Student: Which surface of the target, the ribonuclease P protein component from Thermodesulfobacteriota, does this nanobody cover? Both chains are numbered sequentially, without an antibody numbering scheme.

Target: MGFKLPKTALLRNPAQYSVVYRQGKRLRGAHFSLIYIDNDYGFNRLGISVHGVKKAVLRNRMKRIIREFFRLHRDFLPPGKDIVFAVRKECALKNPHEISVAVANAVHNSLPNKNGRRR

Starting nanobody: QVKLEESGGGSVQTGGSLRLTCAASGRTSGVQLVGWFRQAPGKEREFVSGILLVNGITGYADSVKGRFTISRDNAKNTVDLQMNSLKPEDTAIYYCAAARNLYITDRESYYDYWGQGTQVTVSS

Folding the sequences together gives this model.
């Protein structure tokens, strides 16, 4: 069975993004911040915001890479979150594997001092 | 699916060492977290240690920190648990478990795949 990413797993409109930005918890990484809130759906939903990049081709390539990462790693945070990648202008990550390393580092760096685990 | 097989269990005296190996096979491309759990007779299964395959970050239960070391070999699809300074209270069935999470968790319900377990017995 392949890991297809249904459209229902994506944040689609500005209001959904706005709620996450206003109310979300933030995990700071070197290439992006992850901002998330609980949702009522029981599965994770993905939003992507690429900051400061004028060329649509470059923005769209970054979005494709992050969507592919999410297709492979739907549960990278506990389920039931709306999650926005707030991607910095300087992000030069090239593939889903590099996204996964950056995500793992961002989550780890945000943990309180508890033996490297999240409850 | 993913298949996990534990090996390296056995009996040792207090103060001894054992090395457990968890070998993964099948469709492992989505597996990012490997953990060890243990269950002593009459007790609930508890988290021992975990490792993230993508970056090698590790986590340990307080009861084993400093005595146990978890490590990975991505080329062999194996994760090892080196157990030193073993005590009788370390006697348990040890289970390897795998998840897609990109963070270490001690919650059993987040691990999708489980091995059959290997017995570790530490005698006085």

Tutor: It covers two helical stretches, around the target's F69 and from S100 to H108, along with the H73 to P78 loop and an arginine-rich tail. All structures and binding changes here come from a computational model judging predicted interfaces, and none is measured.

Student: Is the G30N variant an improvement over the starting design, our incumbent?

Tutor: No, it's predicted to be on par. The binder's G30, in CDR1, only grazes the target's H73, and asparagine grazes L72 instead. Neither offers much to hold on to.

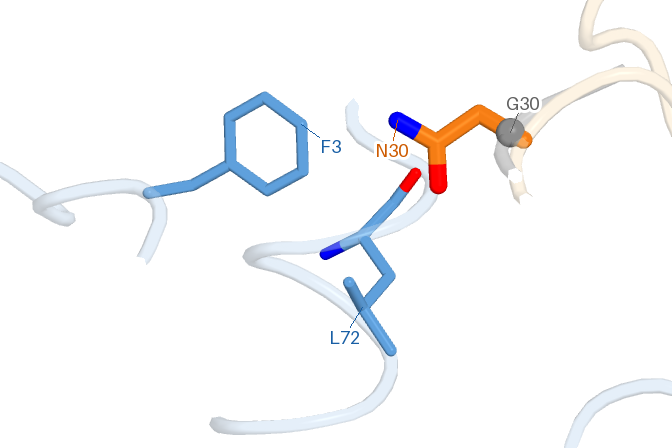
G30N near the target's F3 and L72, with the old side chain gray, the new one orange and target residues blue. Here and below, any dashes link polar atoms that lie close in one sampled model; only those that persist from model to model count as bonds in the text.

Student: With Q32N, is binding tightened or loosened?

Tutor: Seemingly neither, in the model. This CDR1 glutamine rests against the target's H73, and the shorter asparagine hydrogen bonds to it. Trading one contact for another brings no clear gain, so the incumbent stays.

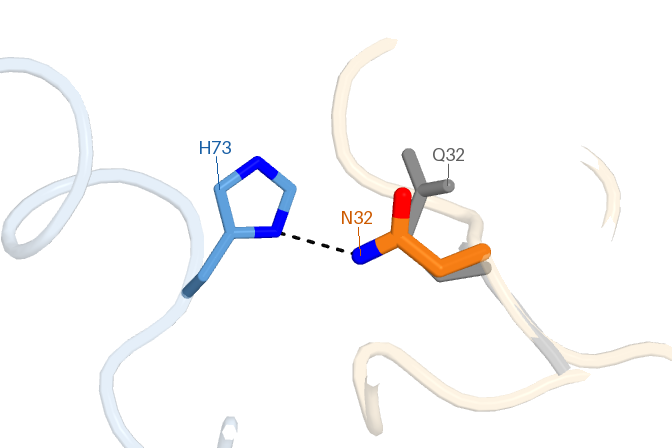
Q32N beside the target's H73.

Student: Where does N55T+I57V+L102A land relative to the incumbent?

Tutor: Far below it, with no reliable predicted pose. In the binder's CDR2, N55 hydrogen bonds to the target's N105 and I57 leans on its H108. The binder's L102, in CDR3, nestles among the target's F69, H73, F76, S100 and V103. Alanine would leave that largely hydrophobic pocket underfilled, though all three mutations may contribute.

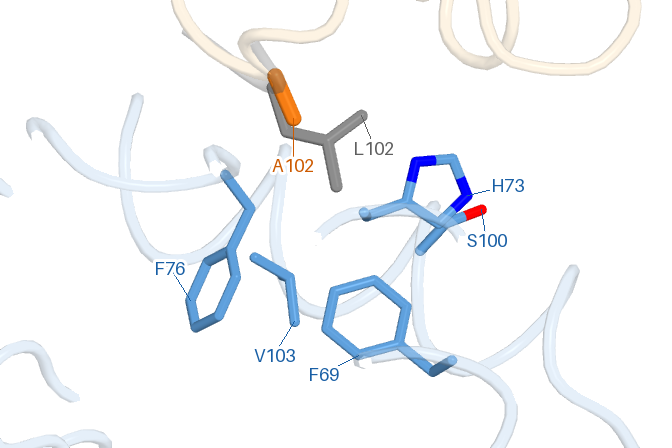
L102A laid onto the earlier design's pose, with the target's F69, H73, F76, S100 and V103.

Student: L102P by itself: good idea or bad idea for binding?

Tutor: Bad idea; predicted binding drops sharply, and the model cannot place the binder with confidence. Proline lacks leucine's reach, restricts the backbone and has no amide hydrogen to donate. Any of these could spoil the fit.

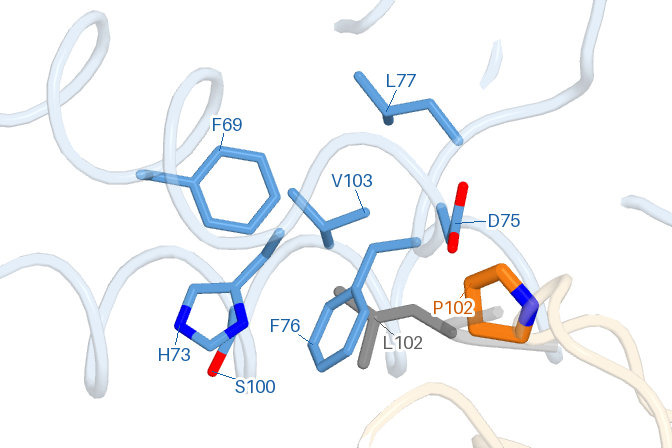
L102P amid target residues including F69, F76 and V103.

Student: Does I57H+R100K+N101V improve on the incumbent?

Tutor: Yes, a large predicted improvement, and it becomes the incumbent. The binder's H57 keeps isoleucine's contact with the target's H108 and adds a hydrogen bond. In CDR3, R100 and N101 only skim the target's loop, whereas K100 forms a salt bridge with its D75 and V101 settles against its F76, L77 and P78. Valine plausibly suits that greasy patch better than asparagine.

The binder's L102 also gains a backbone hydrogen bond with the target's F76 while leaving H73, and the binder's Y103 leaves F76. No single mutation can claim the credit.

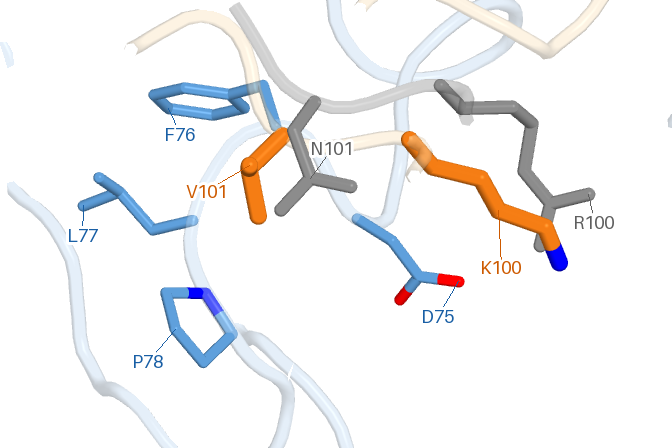
N101V and R100K beside the target's D75, F76, L77 and P78.

Student: On this new background, does Q32N tighten or loosen binding?

Tutor: It tightens it, by the look of the prediction, and is carried forward. The binder's Q32 now scarcely reaches the target's H73, so asparagine's hydrogen bond may be a net gain where earlier it was a trade. Contacts with the tail also rearrange: the binder's D106 comes against the target's R118, while its Y103 and I104 lose their hold there.

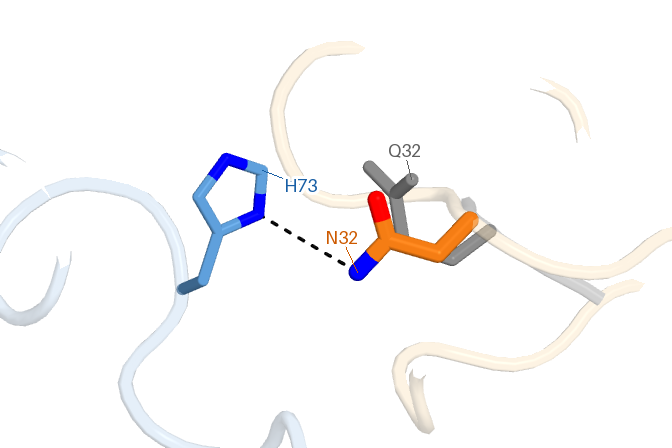
Q32N with the target's H73.

Student: Where does D112N land?

Tutor: On par in the prediction, so it isn't kept. Neither residue at this CDR3 position touches the target steadily, which may be why removing the charge matters little.

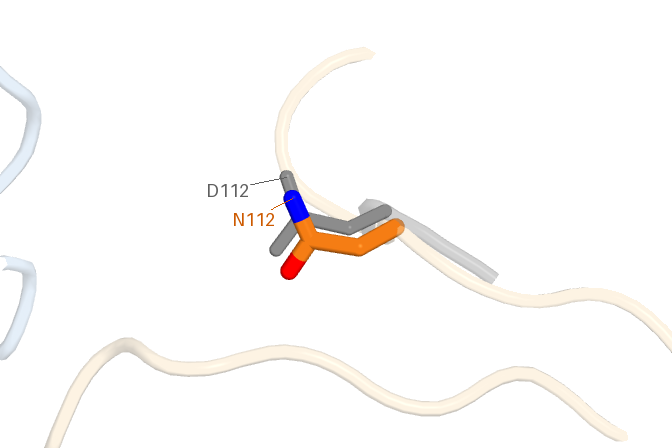
D112N, with no target residue close enough to be drawn.

Student: Is L52R+V54L+I104F a good or bad idea?

Tutor: Bad idea; predicted binding falls steeply, leaving no trustworthy pose. In the incumbent's CDR2, L52 brushes the target's A104 and V54 sits against its S100 and V101. In CDR3, I104 brushes the target's R118. All three replacements are larger, so crowding is plausible, and arginine adds positive charge near a basic target. Their effects can't be separated.

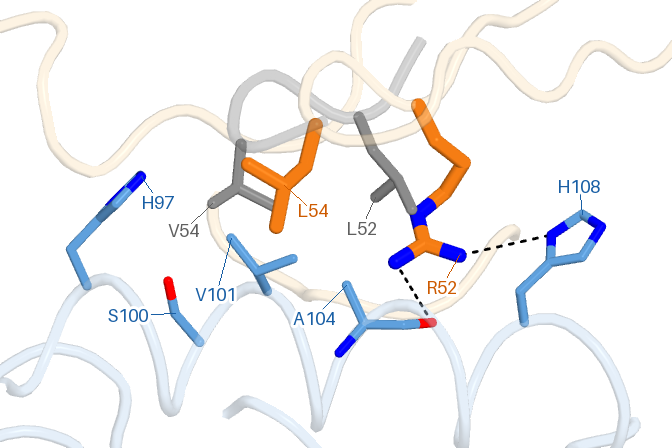
V54L and L52R facing the target's H97, S100, V101, A104 and H108.

Student: Is H57S+V101L+R107S an improvement?

Tutor: No, it's predicted to be a big step backward, and the pose shifts. Serine still touches the target's H108, but the binder's L101 meets D75 instead of the target's F76, L77 and P78. The K100 salt bridge and L102 backbone hydrogen bond to that loop disappear, and shortening the binder's R107 loses the target's R119. Leucine may fit the loop less well than compact valine, though it isn't tested alone.

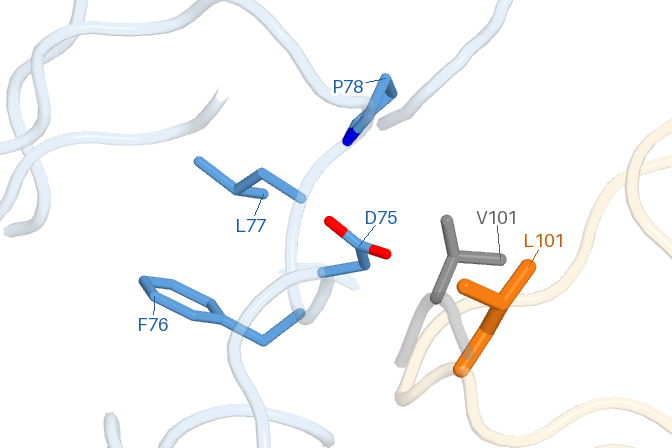
V101L beside the target's D75, F76, L77 and P78.

Student: Does L102Y+D106T+Y110Q tighten or loosen things?

Tutor: It loosens them greatly, going by the model, which finds no convincing pose. Tyrosine puts a bulky ring and a hydroxyl where leucine fits. Threonine cannot keep the binder's D106 salt bridge to the target's R118, and glutamine removes the CDR3 ring of Y110 from the target's P78. Each could hurt.

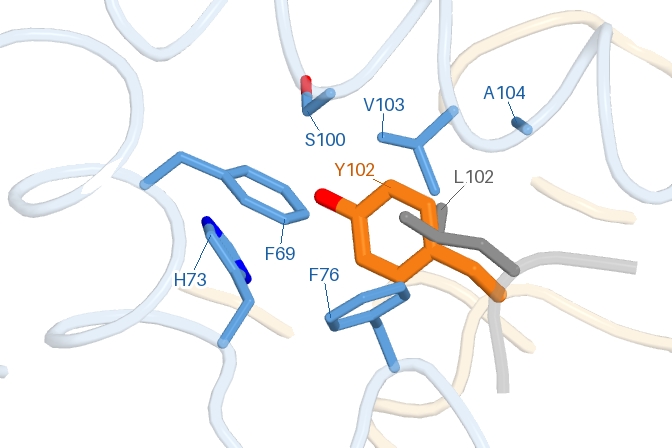
L102Y among the target's F69, H73, F76, S100, V103 and A104.

Student: Where does H57Y+K100G+T105S land?

Tutor: About level in the model, so the incumbent stands. The binder's Y57 keeps the contact with the target's H108 and hydrogen bonds to its N105. Glycine gives up the salt bridge to the target's D75, but the binder's V101 gains a backbone hydrogen bond there. Serine, like threonine, only skims the tail. Gains may offset losses, and the K100 salt bridge looks dispensable in this combination.

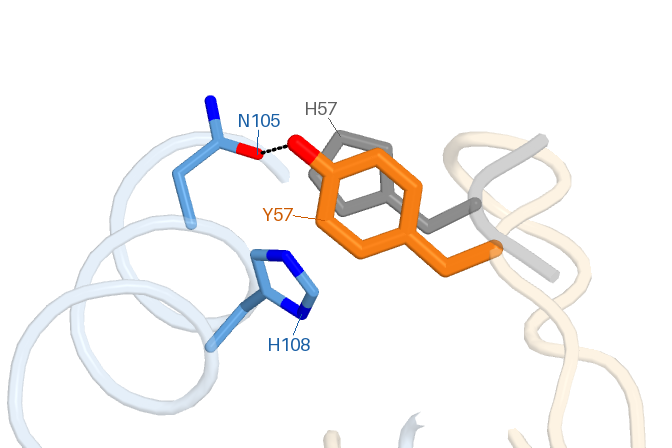
H57Y beside the target's N105 and H108.

Student: N55D+I104L+R107N: good idea or bad?

Tutor: Bad idea; expected affinity drops heavily, and the binder's placement becomes uncertain. Unlike the binder's N55, aspartate cannot donate a side-chain hydrogen bond to the target's N105. Asparagine at 107 may fall short of the target's R119, while I104 has little contact to lose. Which mutation matters most is unresolved.

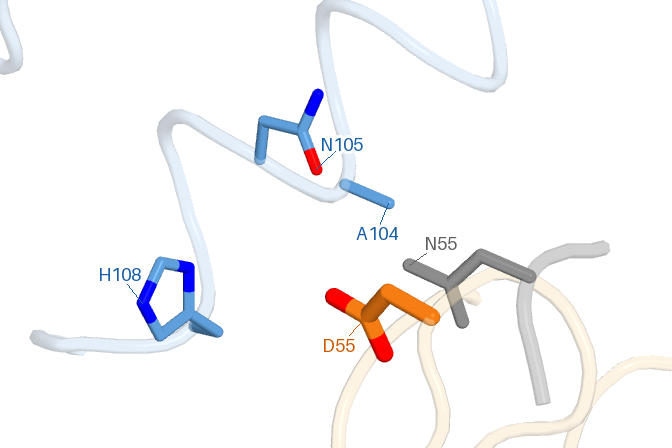
N55D near the target's A104, N105 and H108.

Student: Does D106Q improve on the incumbent?

Tutor: No, it's a predicted step backward. The binder's aspartate forms a salt bridge with the target's R118, while neutral glutamine finds no steady partner. The binder's V101 also slips off the target's L77 and P78. This lone mutation suggests that negative charge facing the basic tail helps hold CDR3 in place.

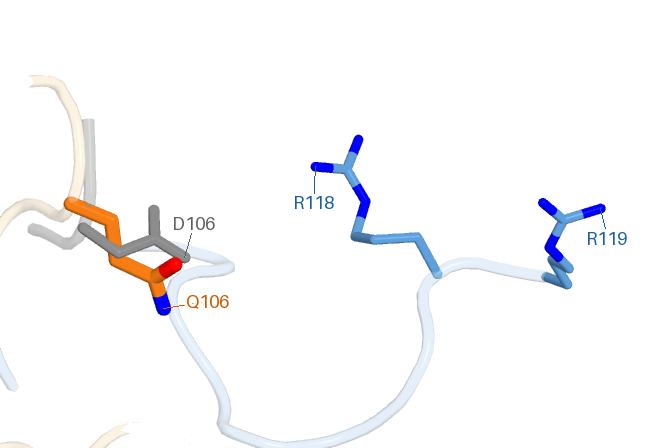
D106Q near the target's R118 and R119.

Student: With G30P, is binding tighter or looser?

Tutor: Seemingly neither, as computed, so glycine stays. Proline loses only glancing contact with the target's L72 and H73. As with asparagine, this edge position appears tolerant.

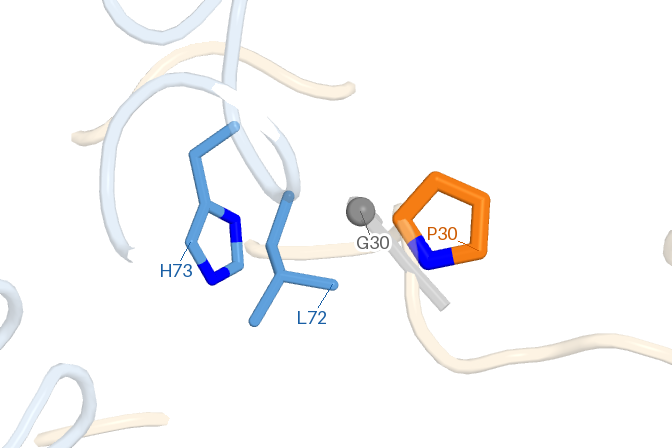
G30P near the target's L72 and H73.

Student: Where does L102W land?

Tutor: Far below the incumbent in the prediction, with no dependable pose. Tryptophan is hydrophobic, but probably too large for the space that leucine fills between the target's F69, F76, S100 and V103. Together with the proline result, this suggests that shape matters as well as greasiness.

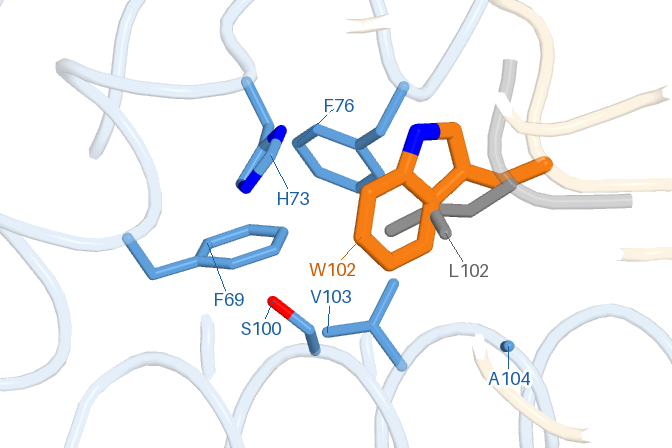
L102W among target residues including F69, F76, S100 and V103.

Student: Is G30P+L52S+D106Y good or bad for binding?

Tutor: Bad; predicted binding drops a long way as the pose shifts. The binder's Y106 lies against the target's N115 instead of pairing with R118, and its S52 loses a faint contact with the target's A104. The binder's V101, L102 and R107 also shed contacts. G30P alone is neutral, so suspicion falls on the other two, and losing the charge at 106 would fit the D106Q result.

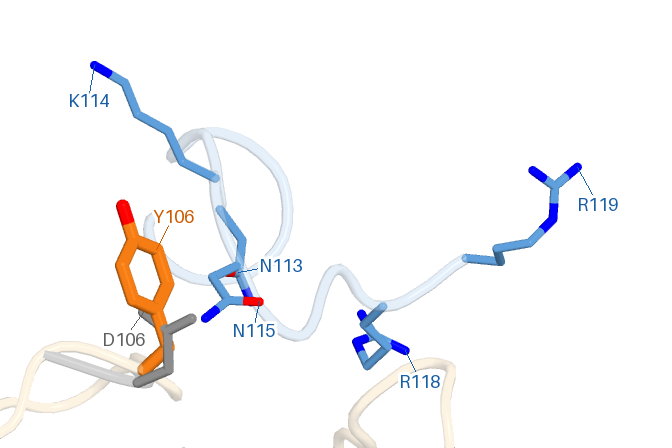
D106Y beside the target's tail, including N115, R118 and R119.

Student: Which design comes out best overall?

Tutor: The one carrying Q32N+I57H+R100K+N101V. It is predicted to bind far better than the start, with moderate confidence in its interface.

Final nanobody: QVKLEESGGGSVQTGGSLRLTCAASGRTSGVNLVGWFRQAPGKEREFVSGILLVNGHTGYADSVKGRFTISRDNAKNTVDLQMNSLKPEDTAIYYCAAAKVLYITDRESYYDYWGQGTQVTVSS

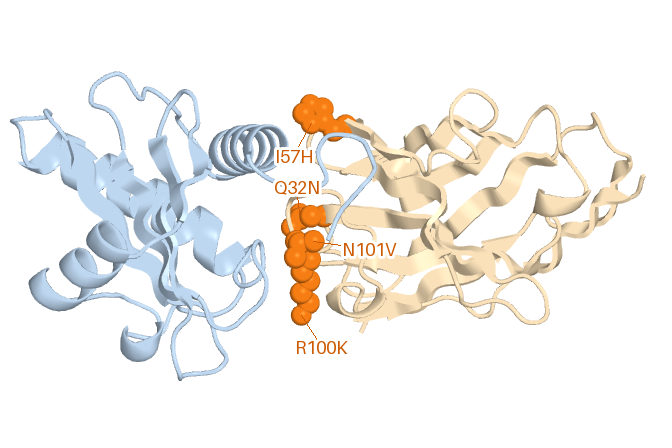
The final complex, with the target pale blue, the binder pale orange and side chains that differ from the start as orange spheres.

Student: So what does this target want from a binder?

Tutor: The predictions favor a CDR3 built around leucine at 102, filling the pocket by the target's F69, F76 and V103. Beside it, they favor compact valine at 101 against the target's F76 to P78, though that evidence comes from combined mutations. Aspartate at 106 supplies negative charge for the target's R118, and asparagine at 32 helps by hydrogen bonding to its H73 once the other retained mutations are present.

The best design also rests its Y103 and Y110 on the target's P78, and lines the target's helix with its own V54, N55 and H57, although none is tested alone. Tyrosine at 57 and glycine at 100 are tolerated in combination, and binder positions 30 and 112 seem forgiving.

The predictions argue against proline or tryptophan at 102 and against neutralizing 106. More tentatively, they discourage alanine or tyrosine at 102, replacing the binder's N55, and adding bulk at 52 and 54.